The site considered here on 7-carboxy-7-deazaguanine synthase (QueE) from Hyperthermus butylicus posed a problem of mixed chemistry. It consisted largely of loops, in which leucines and prolines lay among charged side chains and polar backbone groups. A binder to such a surface must cover nonpolar patches while compensating the polar groups from which it displaces water.

Target sequence: MSRSARRKTSALNTVLRVVEVFASIQGEGPFTGTYSVFVRLAGCNLRCPFCDTRYAWSLEAGKPLGVEELVEEIARYEPSLVVITGGEPLLQRHPLNSLVEGLESLGLRVQLETNGILPAPARDEQLWRVYHVVSPKDVPVRVPGAKLHPSWVDYARATGRAWFKFLVANEQHVREVAEYVAKLGIPRSRVYIMPLTPEKLDMKELLELHSRIASLAVKWRLNFSPRLHLLVQLP

Starting sequence of the 95-residue helical minibinder: SDEFKKRFEEVVRKMEELIRRYEETGDEKYLEEALRLAEEAVRLARESGDPELISDALALLSIALFLWYELTGDPEYLEEAERVLEEAWKIYEEH

Folding the sequences together gives this model.
């Protein structure tokens, strides 16, 4: 009753456009190493040149799937974490809140991955209570239309349930990230730097890049995120 | 120029606030106004002739159109959203 907003398309609130559902290991961010089920939602409000999931950009890439059916499918995996990703999951915000409600009713732990352009959850949304890894795309490489909504910093302070992850290739990028997060008031404990991996690295090159970025994380007193799934050759 | 950029930034800030209000309340009037402001931002950006402002404005318009598609289910909004986002990207690549 605290939220009585009208819905003109209630059928859309029960259906998500889903590109894929699969089990793997969360390879990035604060939950690295966790046995997870990934739910990739269709649609993205960006066209990043470095995106490795371009097949999820169009909303039409997703198949319509009922929220209750999706909850049952996810539950059969017995995941330690459900990772909602995409494209940009917040483009399907209303049925996404229904999915989160269903997953939480089963006691499943949920993490959202977002580019942070759309606002952080309101207090009365189901998404308020889940974890978020926010990946702004306006630094170090600026993508058109990519601007972190200021509510994400407020949300992180209020809840402690959001972290900020940045793709970097070198120390100049790390400097730019450090300046950005300082300007926004994002504490270092909430910041991850992660290797920006070109499409065609062999394993030796991939390890060398991880080592270099990890050393920079230590130097700059930031958290390091691997891309562990690439190192162990999982999806 | 500086004047177009300042007006553009003011419109963007108001649009961000309206989108937040829409997500908090579910009141479609906020999204309707956000779409109107996004269209104004595109008009201002095109008048400026600044490719960076045009690219940014088109990307912002695509956001409003995606949200309107989610609300209404009307595929014309989805088609338009993807079209303007691709235009924004092409302009960015050229400049």
């Amino acid at each position: 009753m605290s939220r009585s907003a009208r819905r003109k398309t209630s059928a859309l609130n029960t259906v998500l456009r889903v590109v894929e559902v699969f089990a793997s290991i969360q390879g990035e961010g604060p939950f690295t190493g966790t046995y997870s089920v990934f739910v990739r939602l269709a649609g993205c409000n960006l066209r990043c040149p470095f995106c490795d999931t371009r097949y999820a950009w169009s909303l039409e890439a997703g198949k319509p799937l009922g929220v209750e059916e999706l909850v049952e499918e996810i539950a059969r995996y017995e995941p330690s974490l459900v990772v909602i990703t995409g494209g940009e999951p917040l483009l399907q915000r209303h049925p996404l809140n229904s999915l989160v409600e269903g997953l939480e009713s089963l006691g499943l732990r949920v993490q959202l991955e977002t580019n942070g352009i759309l606002p952080a959850p309101a207090r009365d949304e189901q998404l308020w209570r889940v974890y978020h890894v926010v990946s702004p795309k306006d630094v170090p490489v600026r993508v058109p239309g990519a601007k972190l909504h200021p509510s994400w910093v407020d949300y992180a302070r209020a809840t402690g349930r959001a972290w900020f992850k940045f793709l970097v290739a070198n120390e100049q990028h790390v400097r730019e990230v450090a300046e950005y997060v300082a300007k926004l008031g994002i504490p270092r404990s909430r910041v991850y730097i992660m290797p920006l991996t070109p499409e065609k690295l062999d394993m030796k090159e991939l390890l060398e890049l991880h080592s270099r970025i990890a050393s920079l994380a230590v130097k700059w007193r930031l958290n390091f995120s691997p891309r562990l799934h690439l190192l162990v050759q999982l999806p | 120029s500086d004047e177009f950029k300042k007006r553009f930034e003011e419109v963007v800030r108001k649009m961000e606030e309206l989108i937040r209000r829409y997500e908090e309340t579910g009141d479609e009037k906020y999204l309707e106004e956000a779409l109107r402001l996004a269209e104004e931002a595109v008009r201002l950006a095109r008048e400026s002739g600044d490719p960076e402002l045009i690219s940014d404005a088109l990307a912002l318009l695509s956001i409003a159109l995606f949200l309107w598609y989610e609300l209404t289910g009307d595929p014309e909004y989805l088609e338009e959203a993807e079209r303007v986002l691709e235009e924004a990207w092409k302009i960015y690549e050229e400049h």

All structures were predicted, and the effect of each mutation was inferred from a computed assessment of the interface, not measured. Each mutant was made from, and compared with, the best binder up to that point, called the parent sequence.

## Mutant 1: Asp56→Phe

Asp56→Phe, in helix 3 of the binder, was predicted to be probably harmful. It exchanged a small acid for an aromatic ring, but neither the starting design nor the mutant could be placed reliably on the target, so no contact explained the result.

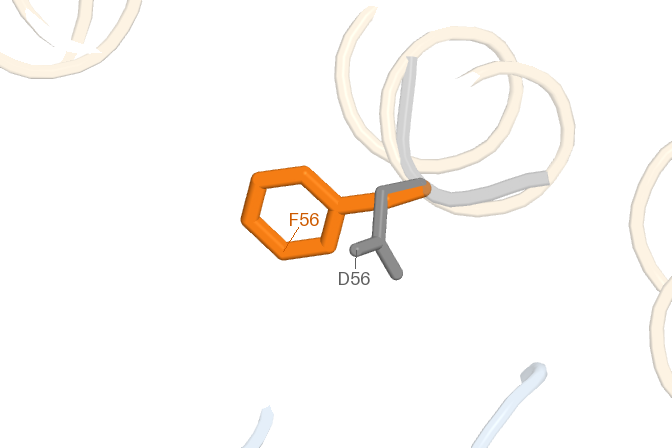
Asp56→Phe, with the old binder laid onto the new pose, the old side chain gray and the new one orange; target residues, otherwise blue, are too distant to be drawn. Dashes in these pictures mark polar contacts in a single prediction; only those that persist from model to model count as bonds in the text.

## Mutant 2: Ser62→Asn and Phe66→Leu

Combining Ser62→Asn and Phe66→Leu in helix 3 gave a predicted loss, though an uncertain one. With a larger polar group at one position and a smaller hydrophobe at the other, the binding mode remained unresolved. The pair was set aside.

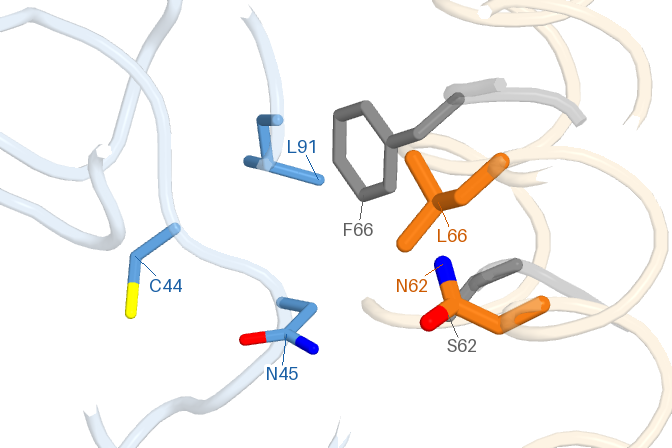
Ser62→Asn and Phe66→Leu, with target residues Cys44, Asn45 and Leu91.

## Mutant 3: Tyr92→Trp

Tyr92→Trp, in helix 4, left predicted binding about the same. The larger ring did not give the binder a well-defined position on the target, and the starting design remained the parent sequence.

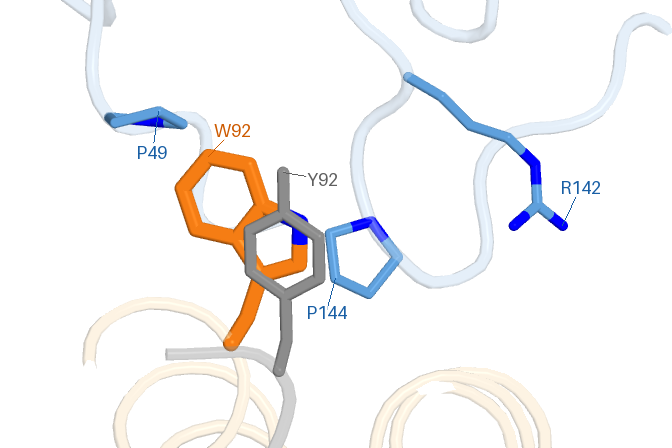
Tyr92→Trp, with target residues Pro49, Arg142 and Pro144.

## Mutant 4: Glu24→Arg

The mutant carrying Glu24→Arg in helix 1 was expected, with some doubt, to be a weaker binder and was dropped. Its placement was as uncertain as that of the parent sequence, so the charge reversal could not be tied to any target residue.

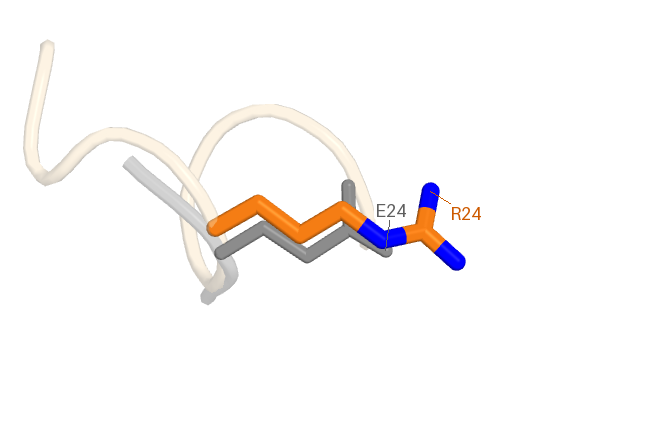
Glu24→Arg, with the old binder laid onto the new pose and no target residue near enough to be drawn.

## Mutant 5: Ala59→Asn and Glu70→Leu

With Ala59→Asn and Glu70→Leu, both in helix 3, the modelled interface improved greatly, and a well-defined binding mode appeared for the first time. Binder Asn59 hydrogen-bonded to the backbone and side chain of target Asn45 and lay against target Gly145. Binder Leu70 rested on target Arg17 and Leu59.

An amide can satisfy polar loop groups as alanine cannot, while leucine plausibly suited a patch formed by another leucine and the aliphatic stem of an arginine. Neither mutation was tested alone, so their contributions could not be separated. Both were carried forward.

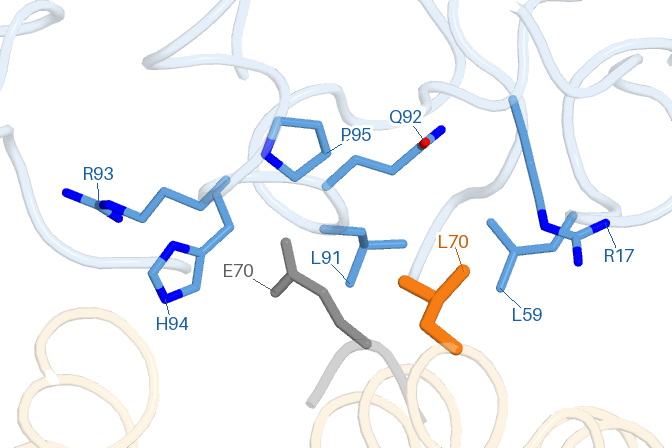
Glu70→Leu, with target residues including Arg17, Leu59 and Leu91.

## Mutant 6: Asp56→Glu and Glu82→Asp

Asp56→Glu in helix 3 and Glu82→Asp in helix 4 produced neither a predicted gain nor a loss, and were not kept. Like the aspartate before it, Glu56 only grazed target Gly145 and Lys147. Asp82 formed a salt bridge with target Arg47, which Glu82 had scarcely reached. Elsewhere, binder Asn59 gained contact with target Ile117, while binder Glu23 lost contact with target Arg93, so small changes may have cancelled.

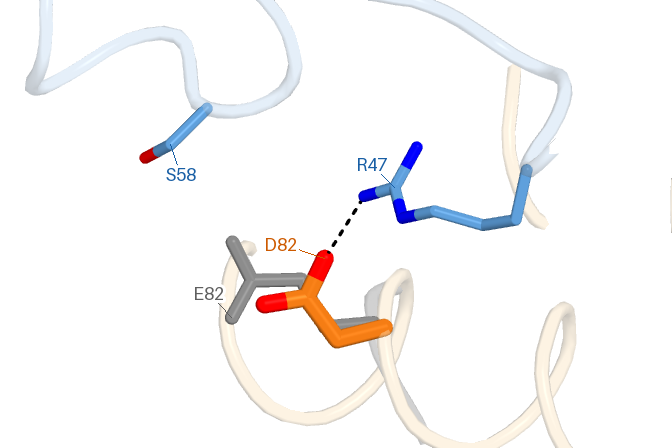
Glu82→Asp, with target residues Arg47 and Ser58.

## Mutant 7: Asp56→Tyr

Asp56→Tyr gave a large predicted gain and entered the parent sequence. Where aspartate had made only glancing contact with target Gly145 and Lys147, tyrosine packed against the lysine. Its ring probably offered a broad surface to the lysine's methylene chain, which a short acid could not do despite its complementary charge. Phenylalanine had shown no such benefit in mutant 1, but that binder lacked Asn59, Leu70 and a settled binding mode.

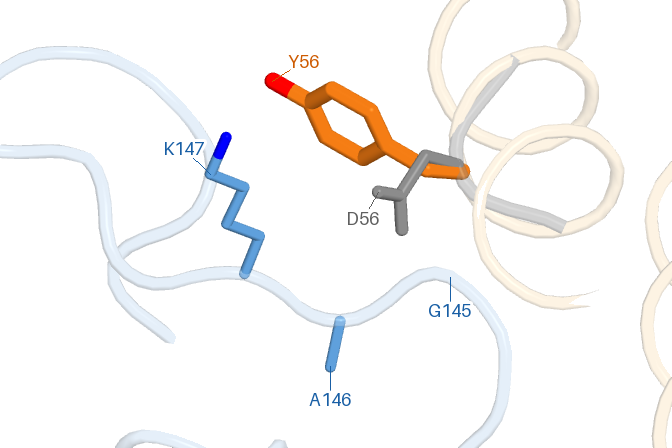
Asp56→Tyr, with target residues Gly145, Ala146 and Lys147.

## Mutant 8: Tyr92→Trp

Retested in the new parent sequence, Tyr92→Trp was predicted to be harmless but no improvement, and was not adopted. Both side chains lay on target Pro144 and hydrogen-bonded to the backbone of target Arg142. Each combines a ring with a hydrogen-bond donor, which apparently made them interchangeable here.

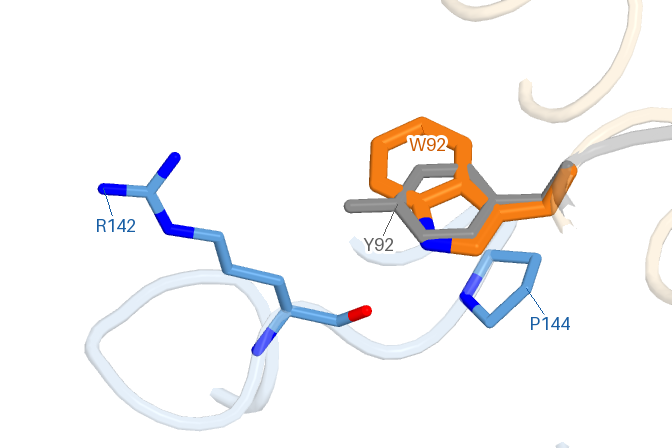
Tyr92→Trp, with target residues Arg142 and Pro144.

## Mutant 9: Ser55→Thr

Ser55→Thr, in helix 3, made no appreciable difference to predicted binding. Threonine preserved the contact with target Pro144 and added a hydrogen bond to the backbone of target Gly145. That bond may have done little more than replace one to water. Serine was retained.

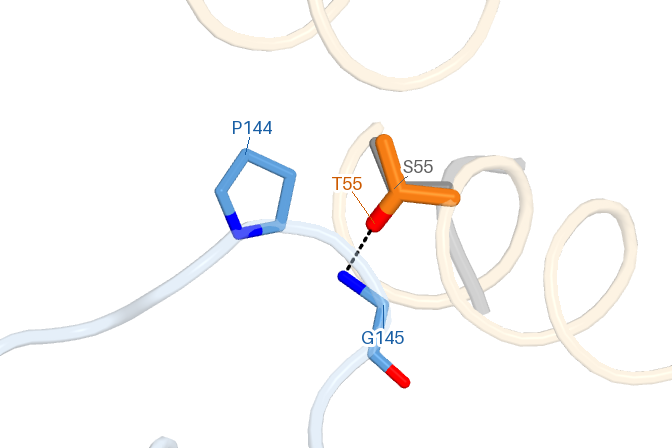
Ser55→Thr, with target residues Pro144 and Gly145.

## Mutant 10: Glu23→Tyr, Tyr56→Glu and Phe66→Leu

The combination of Glu23→Tyr, Tyr56→Glu and Phe66→Leu was expected to bind about as well as the parent sequence, which stayed in place. In helix 1, Tyr23 kept the contact with target Arg93 and added packing and a backbone hydrogen bond with target His94. Glu56 replaced ring packing on target Lys147 with a salt bridge. Leu66 still met target Leu59 and Leu91, but lost phenylalanine's contacts with target Cys44 and Asn45.

Binder Asn59 also lost a hydrogen bond to target Asn45. Gains may have offset losses, so the result did not show that any one mutation was neutral.

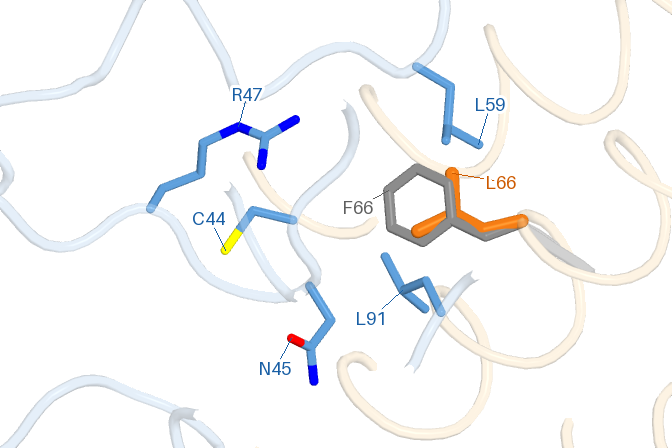
Phe66→Leu, with target residues Cys44, Asn45, Arg47, Leu59 and Leu91.

## Mutant 11: Glu16→Leu and Tyr92→Trp

Glu16→Leu in helix 1, together with Tyr92→Trp, was predicted to be helpful, and both were carried forward. Glu16 had hydrogen-bonded to target His149, whereas Leu16 lay against target Pro119. Trp92 packed against target Arg142 and Pro144, without the tyrosine's hydrogen bond to the target backbone.

Because Tyr92→Trp alone had been neutral in the same parent sequence, Leu16 was the likelier source of the gain, by itself or jointly with Trp92. Covering the nonpolar proline ring was presumably worth more than the hydrogen bond given up.

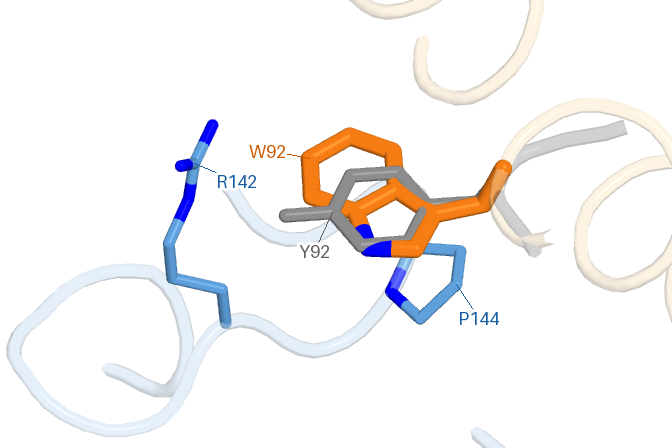
Tyr92→Trp, shown beside target residues Arg142 and Pro144.

## Mutant 12: Arg13→Glu and Phe66→Leu

The modelled interface neither improved nor deteriorated with Arg13→Glu and Phe66→Leu, and the pair was not kept. In helix 1, Arg13 had no consistent partner, whereas Glu13 hydrogen-bonded to target His149. Leu66 again gave up target Cys44 and Asn45 while keeping both target leucines. New contacts elsewhere, including binder Tyr69 with target Glu60, may have been offset as binder Trp89 lost target Pro49 and Pro144, and binder Trp92 lost target Arg142.

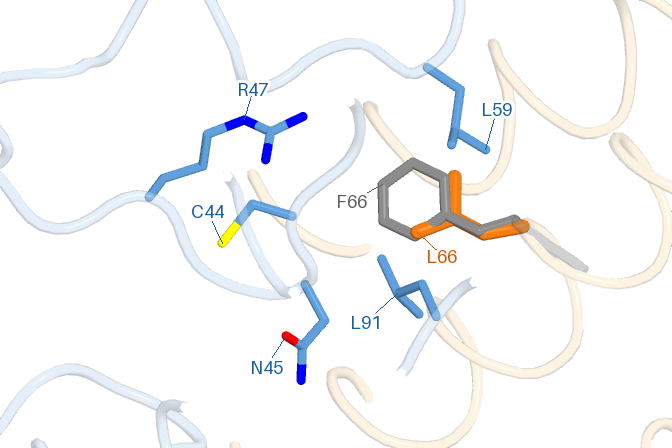
Phe66→Leu, shown among target residues Cys44, Asn45, Arg47, Leu59 and Leu91.

## Mutant 13: Leu60→Met and Ser62→Asn

Leu60→Met and Ser62→Asn, both in helix 3, were predicted to be neutral together. Leu60 had made no persistent contact, and the flexible methionine only brushed target Ile117. Asn62 met target Asn45 more fully than serine had, but binder Ile63 lost its contact with that residue. A salt bridge formed between binder Glu28 and target Arg7, while that between binder Arg20 and target Asp124 disappeared. Contacts seemed mainly to have been redistributed, and the parent sequence was unchanged.

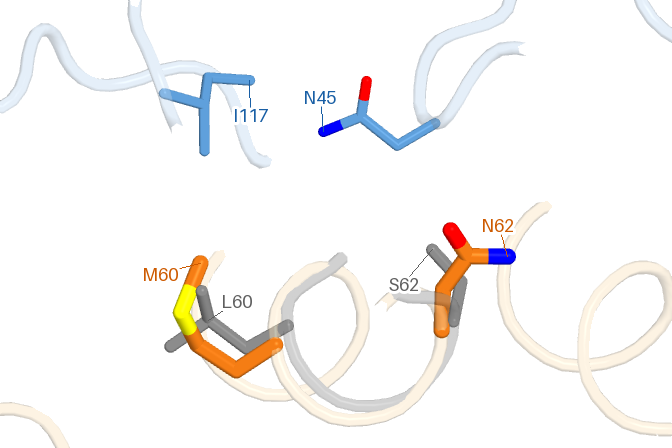
Leu60→Met and Ser62→Asn, with target residues Asn45 and Ile117.

## Mutant 14: Arg13→Glu and Tyr56→Gln

Arg13→Glu with Tyr56→Gln was expected to give neither a stronger nor a weaker binder, and was not adopted. Glu13 again hydrogen-bonded to target His149, and Gln56 took over the tyrosine's packing on target Lys147. Helix 1 gained contacts with target His94 and Met1, but its Arg20 lost the salt bridge to target Asp124. Reaching the lysine may have mattered more than aromaticity at position 56, although the second mutation could have masked a cost.

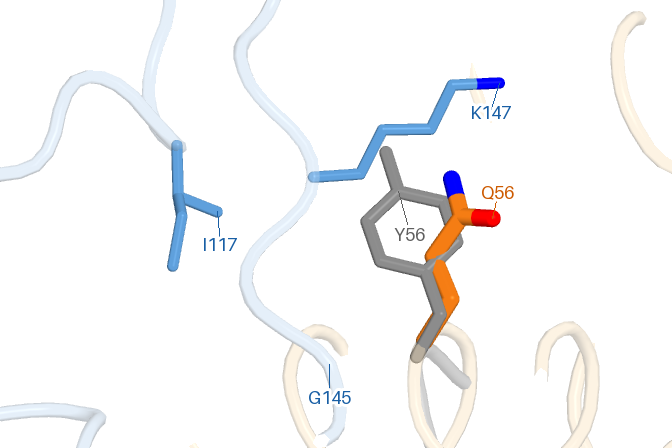
Tyr56→Gln, with target residues Ile117, Gly145 and Lys147.

## Mutant 15: Ser62→Asn and Phe66→Leu

Ser62→Asn and Phe66→Leu, the pair from mutant 2, now gave a slight predicted gain and were kept. Asn62, like serine, made only marginal contact with target Asn45. Leu66 retained target Leu59 and Leu91 while losing target Cys44 and Asn45. These contacts did not explain the gain. The contrast with the earlier probable loss suggested that the pair's effect depended on the surrounding sequence.

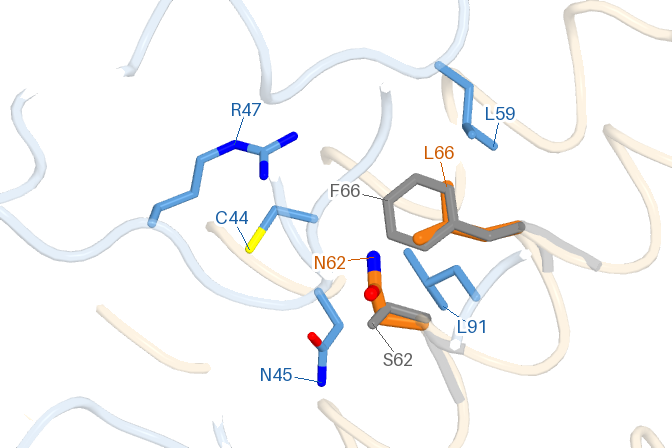
Ser62→Asn and Phe66→Leu, with target residues Cys44, Asn45, Arg47, Leu59 and Leu91.

## The resulting design

Mutant 15 was the best design overall. It had a confidently modelled interface and was expected to be a far stronger binder than the starting design, from which it differed by Glu16→Leu, Asp56→Tyr, Ala59→Asn, Ser62→Asn, Phe66→Leu, Glu70→Leu and Tyr92→Trp.

Final sequence: SDEFKKRFEEVVRKMLELIRRYEETGDEKYLEEALRLAEEAVRLARESGDPELISYALNLLNIALLLWYLLTGDPEYLEEAERVLEEAWKIWEEH

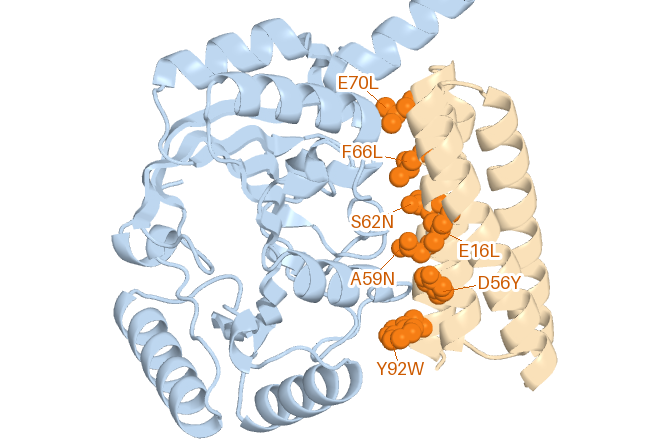
The final complex, with the target pale blue, the binder pale orange and the side chains that differ from the start as orange spheres.

The predictions favored an interface centered on binder helix 3. The largest gains came with a tyrosine at position 56 against target Lys147, and with the pairing of an amide at 59, bonded to target Asn45, and a leucine at 70, on target Arg17 and Leu59. Between these, binder Ile63 and Leu66 supplied nonpolar contacts with target Leu59, Leu91 and Leu118.

On helix 1, the predictions favored a hydrophobe at position 16 against target Pro119. On helix 4, aromatic rings at 89 and 92 covered the target's Pro49 and Pro144, with either tyrosine or tryptophan serving at 92. Salt bridges joined binder Arg20, Glu52 and Glu82 to target Asp124, Arg142 and Arg47, respectively, although their individual value was not tested.

The predictions argued against a short acid at binder position 56, against keeping both Ala59 and Glu70, and probably against glutamate at 16. They also gave little reason to add hydrogen bonds or salt bridges for their own sake, since those introduced at positions 13, 55 and 82 came with no net predicted gain.